# Reading an antibody interface on an acyltransferase

The starting design is an antibody Fv that rests heavy-chain aromatic residues on a largely hydrophobic patch of an acyltransferase from Flammeovirga pectinis, with its light chain alongside.

Target: MYISMFLKEEKQKFIGIGSIIVSREYISIGKGTHVAEYTVIRDQDHLISDLNKFHTKPIIIKENVWICNKVSILKGTTINSNSILGAHAVVNKDIPANSLAVGIPVEIK

Starting design: VH: QVQLQESGPGLVKPSETLSLTCAVSGHSVTSHALWGWIRQPPGRGLEWIGSIFNRDLTFTNPSLKSRATISVDTSKNQFSLKLNSVTAADTAVYYCARTPPDNFLYLYWGQGTLVTVSS VL: DIQLTQSPSFLSASVGDRVTIICRASQGIIDELAWYQQKPGKAPKLLIYAADRLQSGVPSRFSGSGSGTEFTLTISSLQPEDFATYYCQQGLDVSATFGQGTKVEIK

The two are predicted to dock like this:
Amino acid sequence: MYISMFLKEEKQKFIGIGSIIVSREYISIGKGTHVAEYTVIRDQDHLISDLNKFHTKPIIIKENVWICNKVSILKGTTINSNSILGAHAVVNKDIPANSLAVGIPVEIK
Amino acid sequence: QVQLQESGPGLVKPSETLSLTCAVSGHSVTSHALWGWIRQPPGRGLEWIGSIFNRDLTFTNPSLKSRATISVDTSKNQFSLKLNSVTAADTAVYYCARTPPDNFLYLYWGQGTLVTVSS
Amino acid sequence: DIQLTQSPSFLSASVGDRVTIICRASQGIIDELAWYQQKPGKAPKLLIYAADRLQSGVPSRFSGSGSGTEFTLTISSLQPEDFATYYCQQGLDVSATFGQGTKVEIK
Repeated sequence: MYISMFLKEEKQKFIGIGSIIVSREYISIGKGTHVAEYTVIRDQDHLISDLNKFHTKPIIIKENVWICNKVSILKGTTINSNSILGAHAVVNKDIPANSLAVGIPVEIK
Repeated sequence: QVQLQESGPGLVKPSETLSLTCAVSGHSVTSHALWGWIRQPPGRGLEWIGSIFNRDLTFTNPSLKSRATISVDTSKNQFSLKLNSVTAADTAVYYCARTPPDNFLYLYWGQGTLVTVSS
Repeated sequence: DIQLTQSPSFLSASVGDRVTIICRASQGIIDELAWYQQKPGKAPKLLIYAADRLQSGVPSRFSGSGSGTEFTLTISSLQPEDFATYYCQQGLDVSATFGQGTKVEIK
């Protein structure tokens, strides 16, 4: 999913090359958020009991989030405003506003 | 292109505050990047002092955390370092630097400014 | 925090030599490592990022390799302008950590 806004005086969303957004339920990305290259954002996972089916949970990415390259954002996470996700991070939990999260899986620093 | 230039006094007395400013051109200081201060004592290696993201989220080397303050002035497109209670050990070339939007690896560097701490 | 140790600290070499510098991390950093060249009186210049990616404008005699905890910078045929100090930096965490440096001198 690509979102382009005609906002001359506000920061626009940016989604870097090779990034993949797979939405089966709901994914939102706030204004001014930067998604760098080769990041994966998906709101689903296969059901262990039946690999032909999915468990979905919304992803909410708020305003002015800086997502570095090669990040994985997993289902059911909220990334609050003005936060940083370091390169290669695997985000499996909510990230508070004005926070840094790094690692596999992320730790909030 | 992004250009960074340090400015400030080259001589600071012991126990006083070292103050430096980095003027930024070519990009907004509120861009998605870390804006950092890195220093190098004469003949020694590089030491990260700290970085700032988007005016108010700062990260500081634990060894300097009690003395170092990094701030942004968006109206002038500048960011600054204050280092309190300096000693001769703080004599160094001070660089301002910026990461790309992809990672935390510093790509753009100022030319550096020597600050000498001496009576 | 993540510590970086370079080896050797000093290296004496001749023009035309193959030069190899190693950077070891105290914990895994995947591929988030940069190599810098610094000449006297100048700011560091980025040579290699993401362990093995050549920065634009850097001569192809420079190459990087490694992942995890051990990384290598190689200069395939040393040139007169390559006598400098080289630093590695990790970028997995915001707390930028630099190696202590490797000075490459004329033999």

H: and L: mark the binder's heavy and light chains, each numbered sequentially; unprefixed residues belong to the target. The patch centres on W66, I84 and L100, with polar loops around E37, N69 and H88 nearby.

Structures and outcomes alike are computed, with nothing measured in a lab. Each candidate is built on the incumbent, the best design so far, and compared with it.

## H:F59S and H:D102P

Problem: H:F59 lies against I84 and L100, while H:D102 sits near E37 and hydrogen-bonds to N69, backbone to backbone. What do serine and proline do here?

Solution: The candidate ranks far worse and cannot be placed reliably. Serine gives up hydrophobic bulk and proline lacks a backbone NH, so either could be responsible.

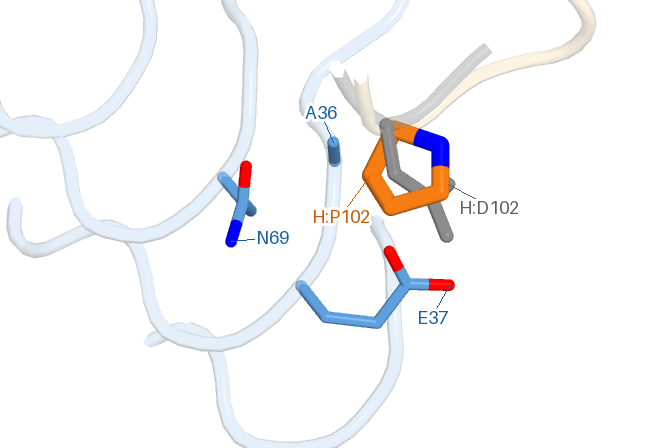
H:D102P near A36, E37 and N69, with the old side chain gray, the new one orange and the target blue. Each close-up shows one of several predicted models, with close polar atoms joined by dashes; the text follows the consensus of the predictions, so the two can differ.

## H:H32Q and H:L57V

Problem: H:H32 touches H34 and W66 and hydrogen-bonds to N64 and the G32 backbone; H:L57 touches I84 and N98. Can glutamine and valine stand in?

Solution: The pair is predicted to impair binding severely, leaving the binder's position uncertain. Losing histidine's ring, leucine's reach or both may explain it.

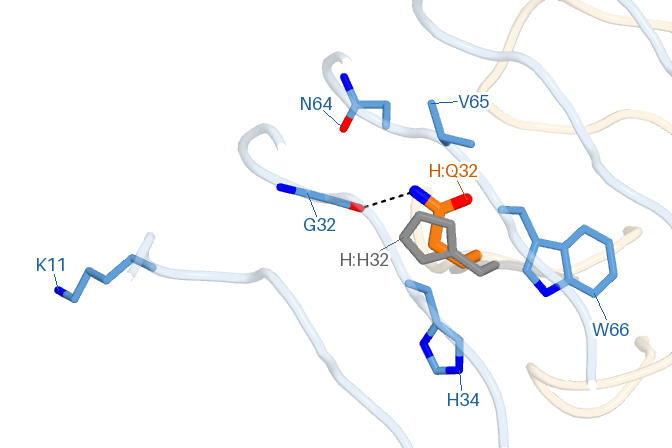
H:H32Q beside K11, G32, H34, N64 and W66.

## H:P100S and H:P101S

Problem: In CDR-H3, H:P100 grazes W66, while H:P101 touches H34 and hydrogen-bonds to W66 through its backbone. What happens with two serines?

Solution: Binding is predicted to improve, and this becomes the incumbent. The serines keep the same contacts. Elsewhere, H:L57 reaches S99, H:D102 meets A36 and L:E32 bonds to N69, though L:D93 loses its salt bridge to K109. Perhaps the less constrained loop settles more comfortably.

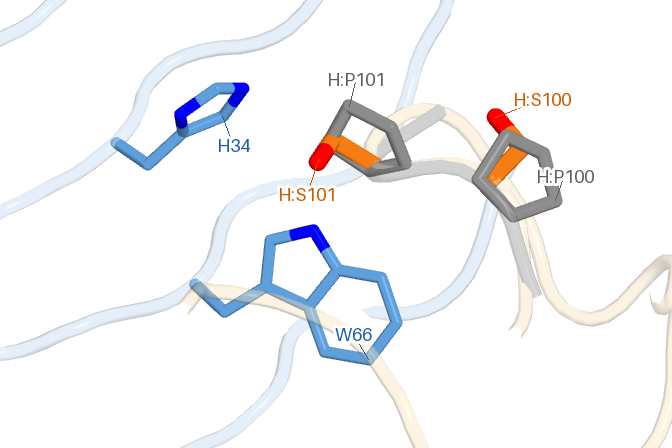
H:P100S and H:P101S with H34 and W66.

## H:N103S and L:I30F

Problem: H:N103 brushes W66, C68, N69 and A87, and L:I30 leans on H88. How does shrinking one and enlarging the other fare?

Solution: The candidate ranks better, and both substitutions carry forward. Serine remains marginal, H:F104 loses G86, and the new phenylalanine spans H88 and I104. That wider coverage may help, though neither substitution is tested alone here.

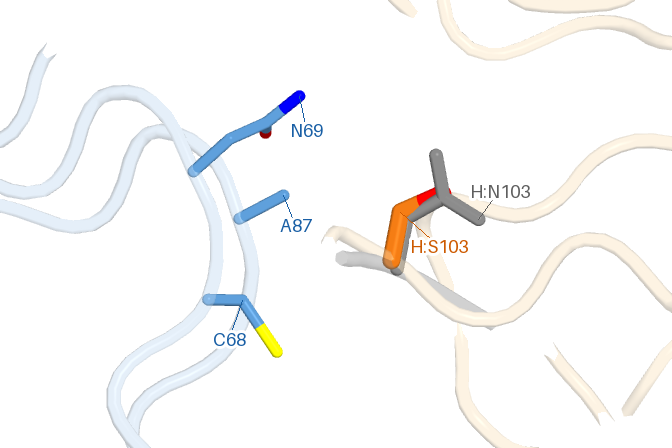
H:N103S near C68, N69 and A87.

## H:L34I and H:L57M

Problem: H:L34 rests on W66, and H:L57 on I84, N98 and S99. Are these hydrophobic side chains interchangeable with others?

Solution: The pair is predicted to be harmful. Both new residues keep their partners, but H:F53 and H:N54 lose N82. This candidate alone cannot show which substitution is responsible.

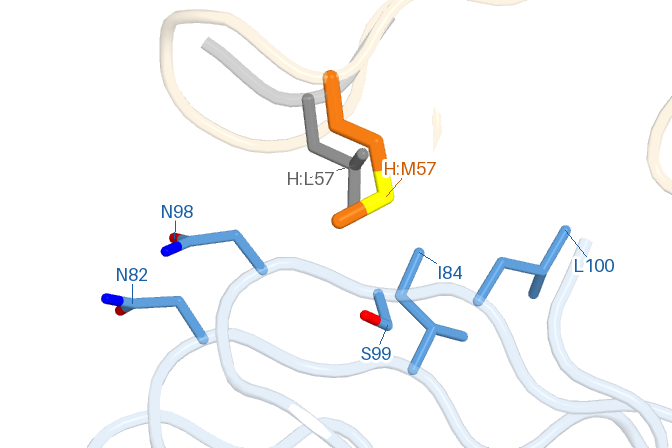
H:L57M among N82, I84, N98, S99 and L100.

## H:H32L and H:L34Y

Problem: H:H32 and H:L34 both touch W66, and the histidine also hydrogen-bonds to G32 and N64. What follows from leucine and tyrosine?

Solution: The design ranks far worse, with no dependable placement. Leucine cannot make histidine's side-chain hydrogen bonds, and tyrosine may crowd W66.

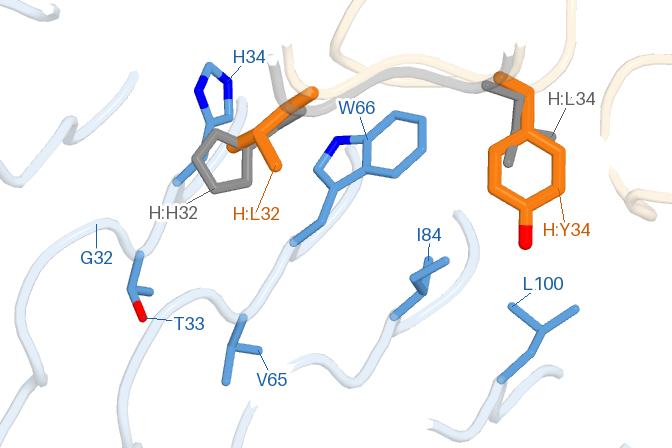
H:H32L and H:L34Y around G32, H34, W66, I84 and L100.

## L:F30L

Problem: L:F30 covers H88 and I104. How does leucine compare?

Solution: This substitution is predicted to impair binding. Leucine retains only H88, and L:R53 now sits near the similarly charged K70. The site appears to prefer a broad aromatic ring.

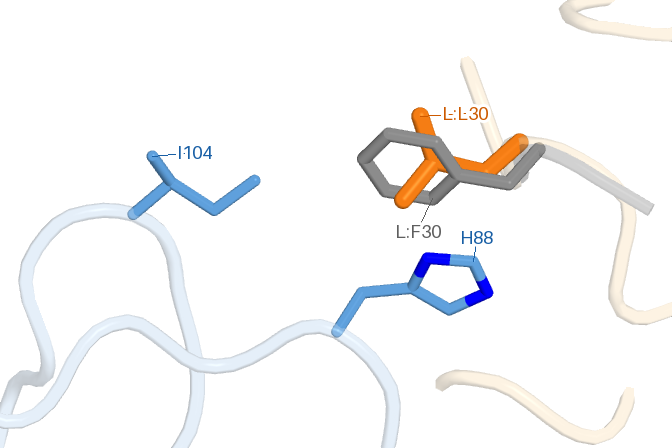
L:F30L with H88 and I104.

## H:D56E and H:L57A

Problem: H:D56 now only skims N98, while H:L57 covers I84, N98 and S99. What comes of lengthening the acid and shortening its neighbour?

Solution: The predicted harm is large. Glutamate touches and hydrogen-bonds to N82, but alanine makes no lasting contact, and H:H32 loses its N64 bond. A new polar contact probably cannot repay the lost hydrophobic cover.

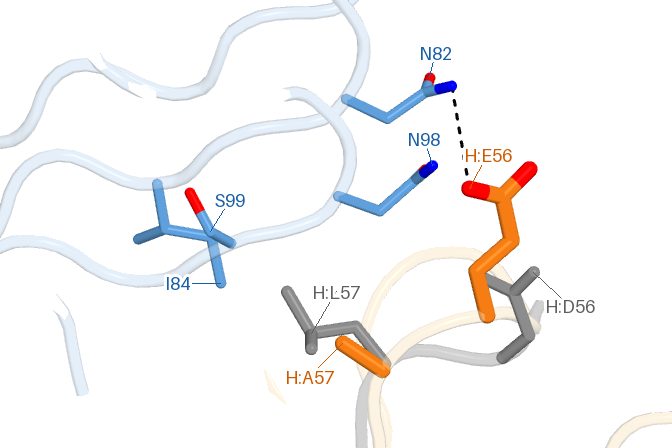
H:D56E and H:L57A near N82, I84, N98 and S99.

## H:L57M

Problem: H:L57 sits against I84, N98 and S99. What does methionine do by itself?

Solution: It is predicted to be harmless, and the incumbent stays. Methionine holds the same partners, although H:F53 and H:N54 again lose N82, and H:F104 loses L100. This points to H:L34I, alone or in combination, in the earlier setback; its branching may fit poorly beside W66.

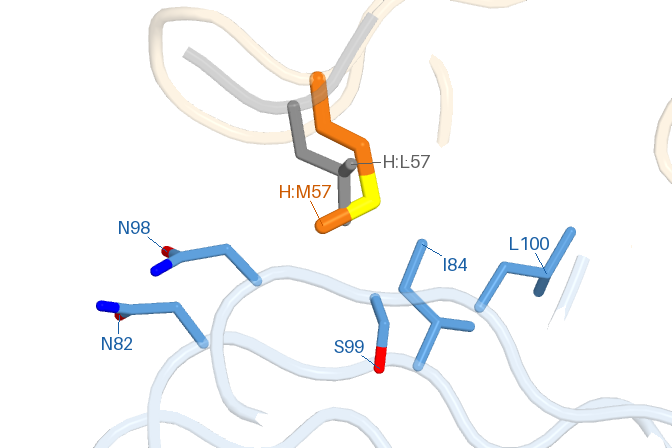
H:L57M with N82, I84, N98, S99 and L100.

## H:T30I

Problem: H:T30 began with a backbone hydrogen bond to K11 but has no persistent contact in the incumbent. Does isoleucine change anything?

Solution: The ranking hardly moves, so threonine remains. Isoleucine finds no stable partner either. The bonds from H:H32 to N64 and H:N54 to N82 disappear, suggesting that they are dispensable.

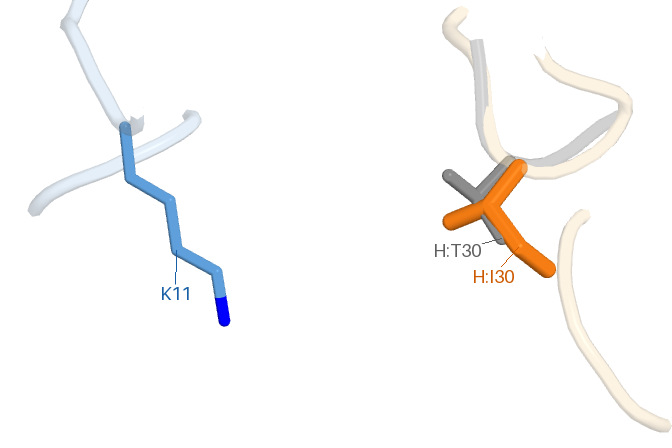
H:T30I and the target's K11.

## H:D102S

Problem: H:D102 touches E37, another acid, and N69, with which it shares a backbone hydrogen bond. How does serine behave here?

Solution: It is predicted to be helpful and joins the incumbent. Serine hydrogen-bonds to E37, keeps the backbone pairing with N69 and bonds further to N69 through its own backbone. Replacing charge repulsion with a hydrogen bond is the likely benefit.

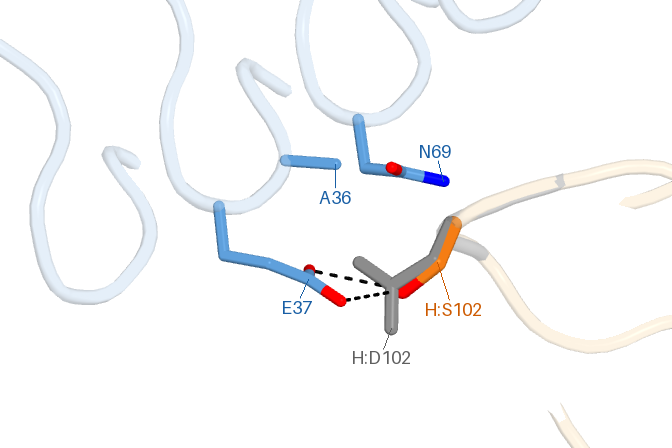
H:D102S beside A36, E37 and N69.

## L:F30Y and L:D31Y

Problem: L:F30 contacts H88 and I104, and L:D31 forms a salt bridge with K70. What do two tyrosines bring?

Solution: Predicted binding is about unchanged, and neither is adopted. L:Y30 touches only H88, while L:Y31 hydrogen-bonds to N69 and lies against K70 and H88. These gains may offset losing I104 and the salt bridge.

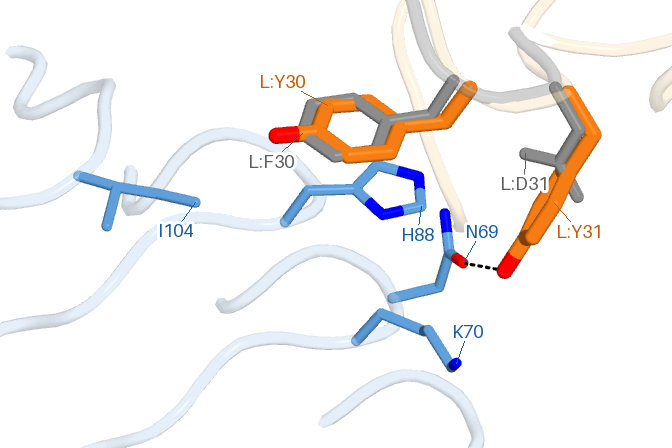
L:F30Y and L:D31Y with N69, K70, H88 and I104.

## H:F53Y and H:L57D

Problem: H:F53 contacts W66, N82 and I84, and H:L57 contacts I84, N98 and S99. How do more polar replacements fare?

Solution: The candidate ranks worse. Tyrosine keeps W66 and I84, but aspartate merely grazes N82. H:F104 also loses L100, while H:H32 now leans on N64. A charge beside hydrophobic I84 is the likelier cause, although tyrosine may contribute.

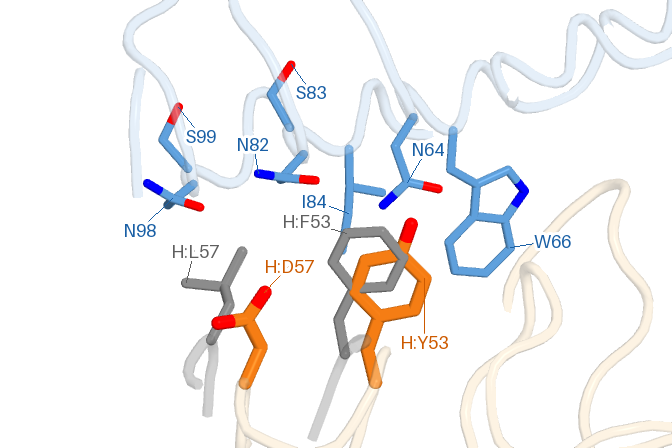
H:F53Y and H:L57D near W66, N82, I84, N98 and S99.

## H:N54Y and H:S103N

Problem: H:N54 lightly touches N64 and N82, as H:S103 does W66, C68, N69 and A87. What if the first becomes tyrosine and the second returns to asparagine?

Solution: The pair is predicted to be neutral, leaving the incumbent in place. Tyrosine settles against N64 and N82, and asparagine stays marginal. L:L92 gains A87, while H:S102 loses a bond to N69. Both positions may be tolerant, or their effects may cancel.

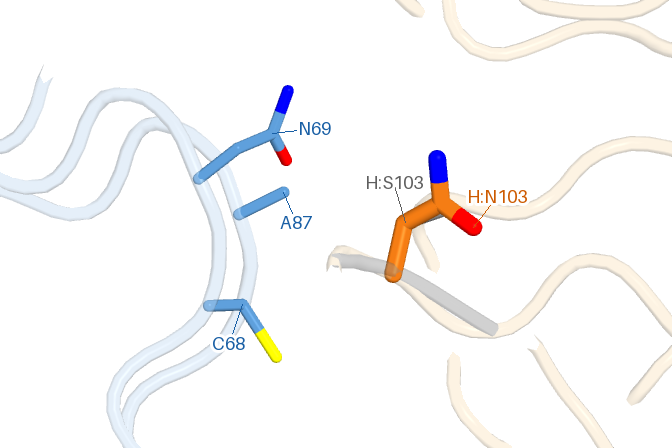
H:S103N next to C68, N69 and A87.

## H:F104W and L:F30Y

Problem: H:F104 sits on W66, I84 and L100, and L:F30 on H88 and I104. What is the effect of larger aromatics?

Solution: Together they are predicted to impair binding. Tryptophan adds C68, G86 and V102, but tyrosine misses I104, and the L:D93 salt bridge to K109, present again in the incumbent, breaks. The larger ring may displace the light chain, though the blame cannot be separated.

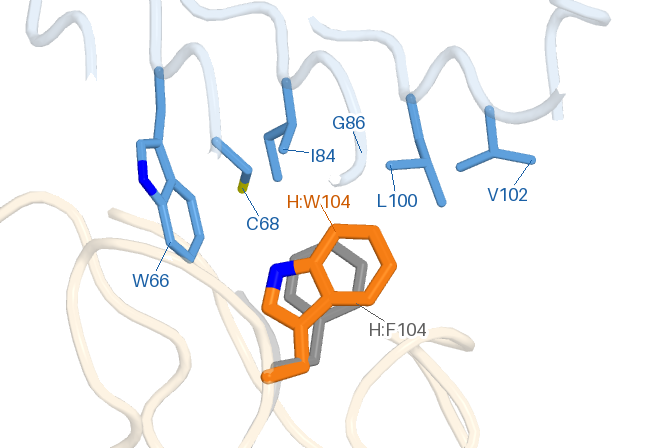
H:F104W among W66, C68, I84, G86, L100 and V102.

## What the target wants

The best design carries H:P100S, H:P101S, H:D102S, H:N103S and L:I30F. It ranks far better than the start, with a confidently predicted interface.

Final design: VH: QVQLQESGPGLVKPSETLSLTCAVSGHSVTSHALWGWIRQPPGRGLEWIGSIFNRDLTFTNPSLKSRATISVDTSKNQFSLKLNSVTAADTAVYYCARTSSSSFLYLYWGQGTLVTVSS VL: DIQLTQSPSFLSASVGDRVTIICRASQGIFDELAWYQQKPGKAPKLLIYAADRLQSGVPSRFSGSGSGTEFTLTISSLQPEDFATYYCQQGLDVSATFGQGTKVEIK

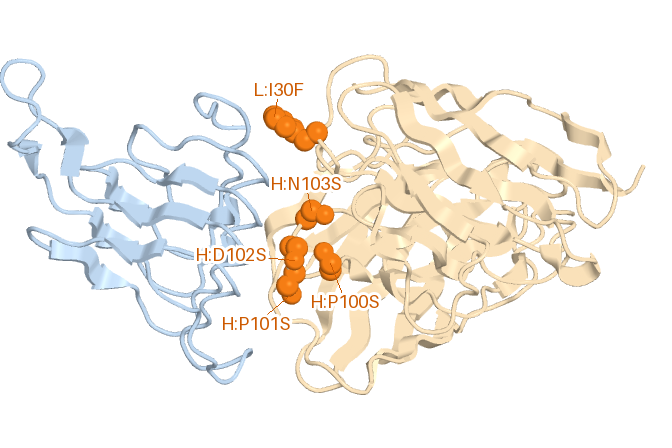
The final complex, with the target pale blue, the binder pale orange and side chains that differ from the start as orange spheres.

The predictions favor hydrophobic cover over W66, I84 and L100, supplied by H:L34, H:F53, H:F59, H:F104 and L:V94, plus leucine or methionine at H:57. They also support keeping H:H32, whose ring meets W66 and bonds to G32, although most of these positions are changed only in pairs.

Along the polar edge, they favor serines at H:100 and H:101 together, and a small, neutral hydrogen-bond donor at H:102, facing E37 with its backbone paired to N69. An aromatic ring at L:30, preferably phenylalanine, suits H88. The acids L:D31, L:E32 and L:D93 meet K70, H88 and K109 respectively.

The predictions argue against an acid facing E37 and, less directly, against short or charged residues at H:57, proline at H:102 and extra bulk at H:34 or H:104. More contacts alone do not ensure better predicted binding.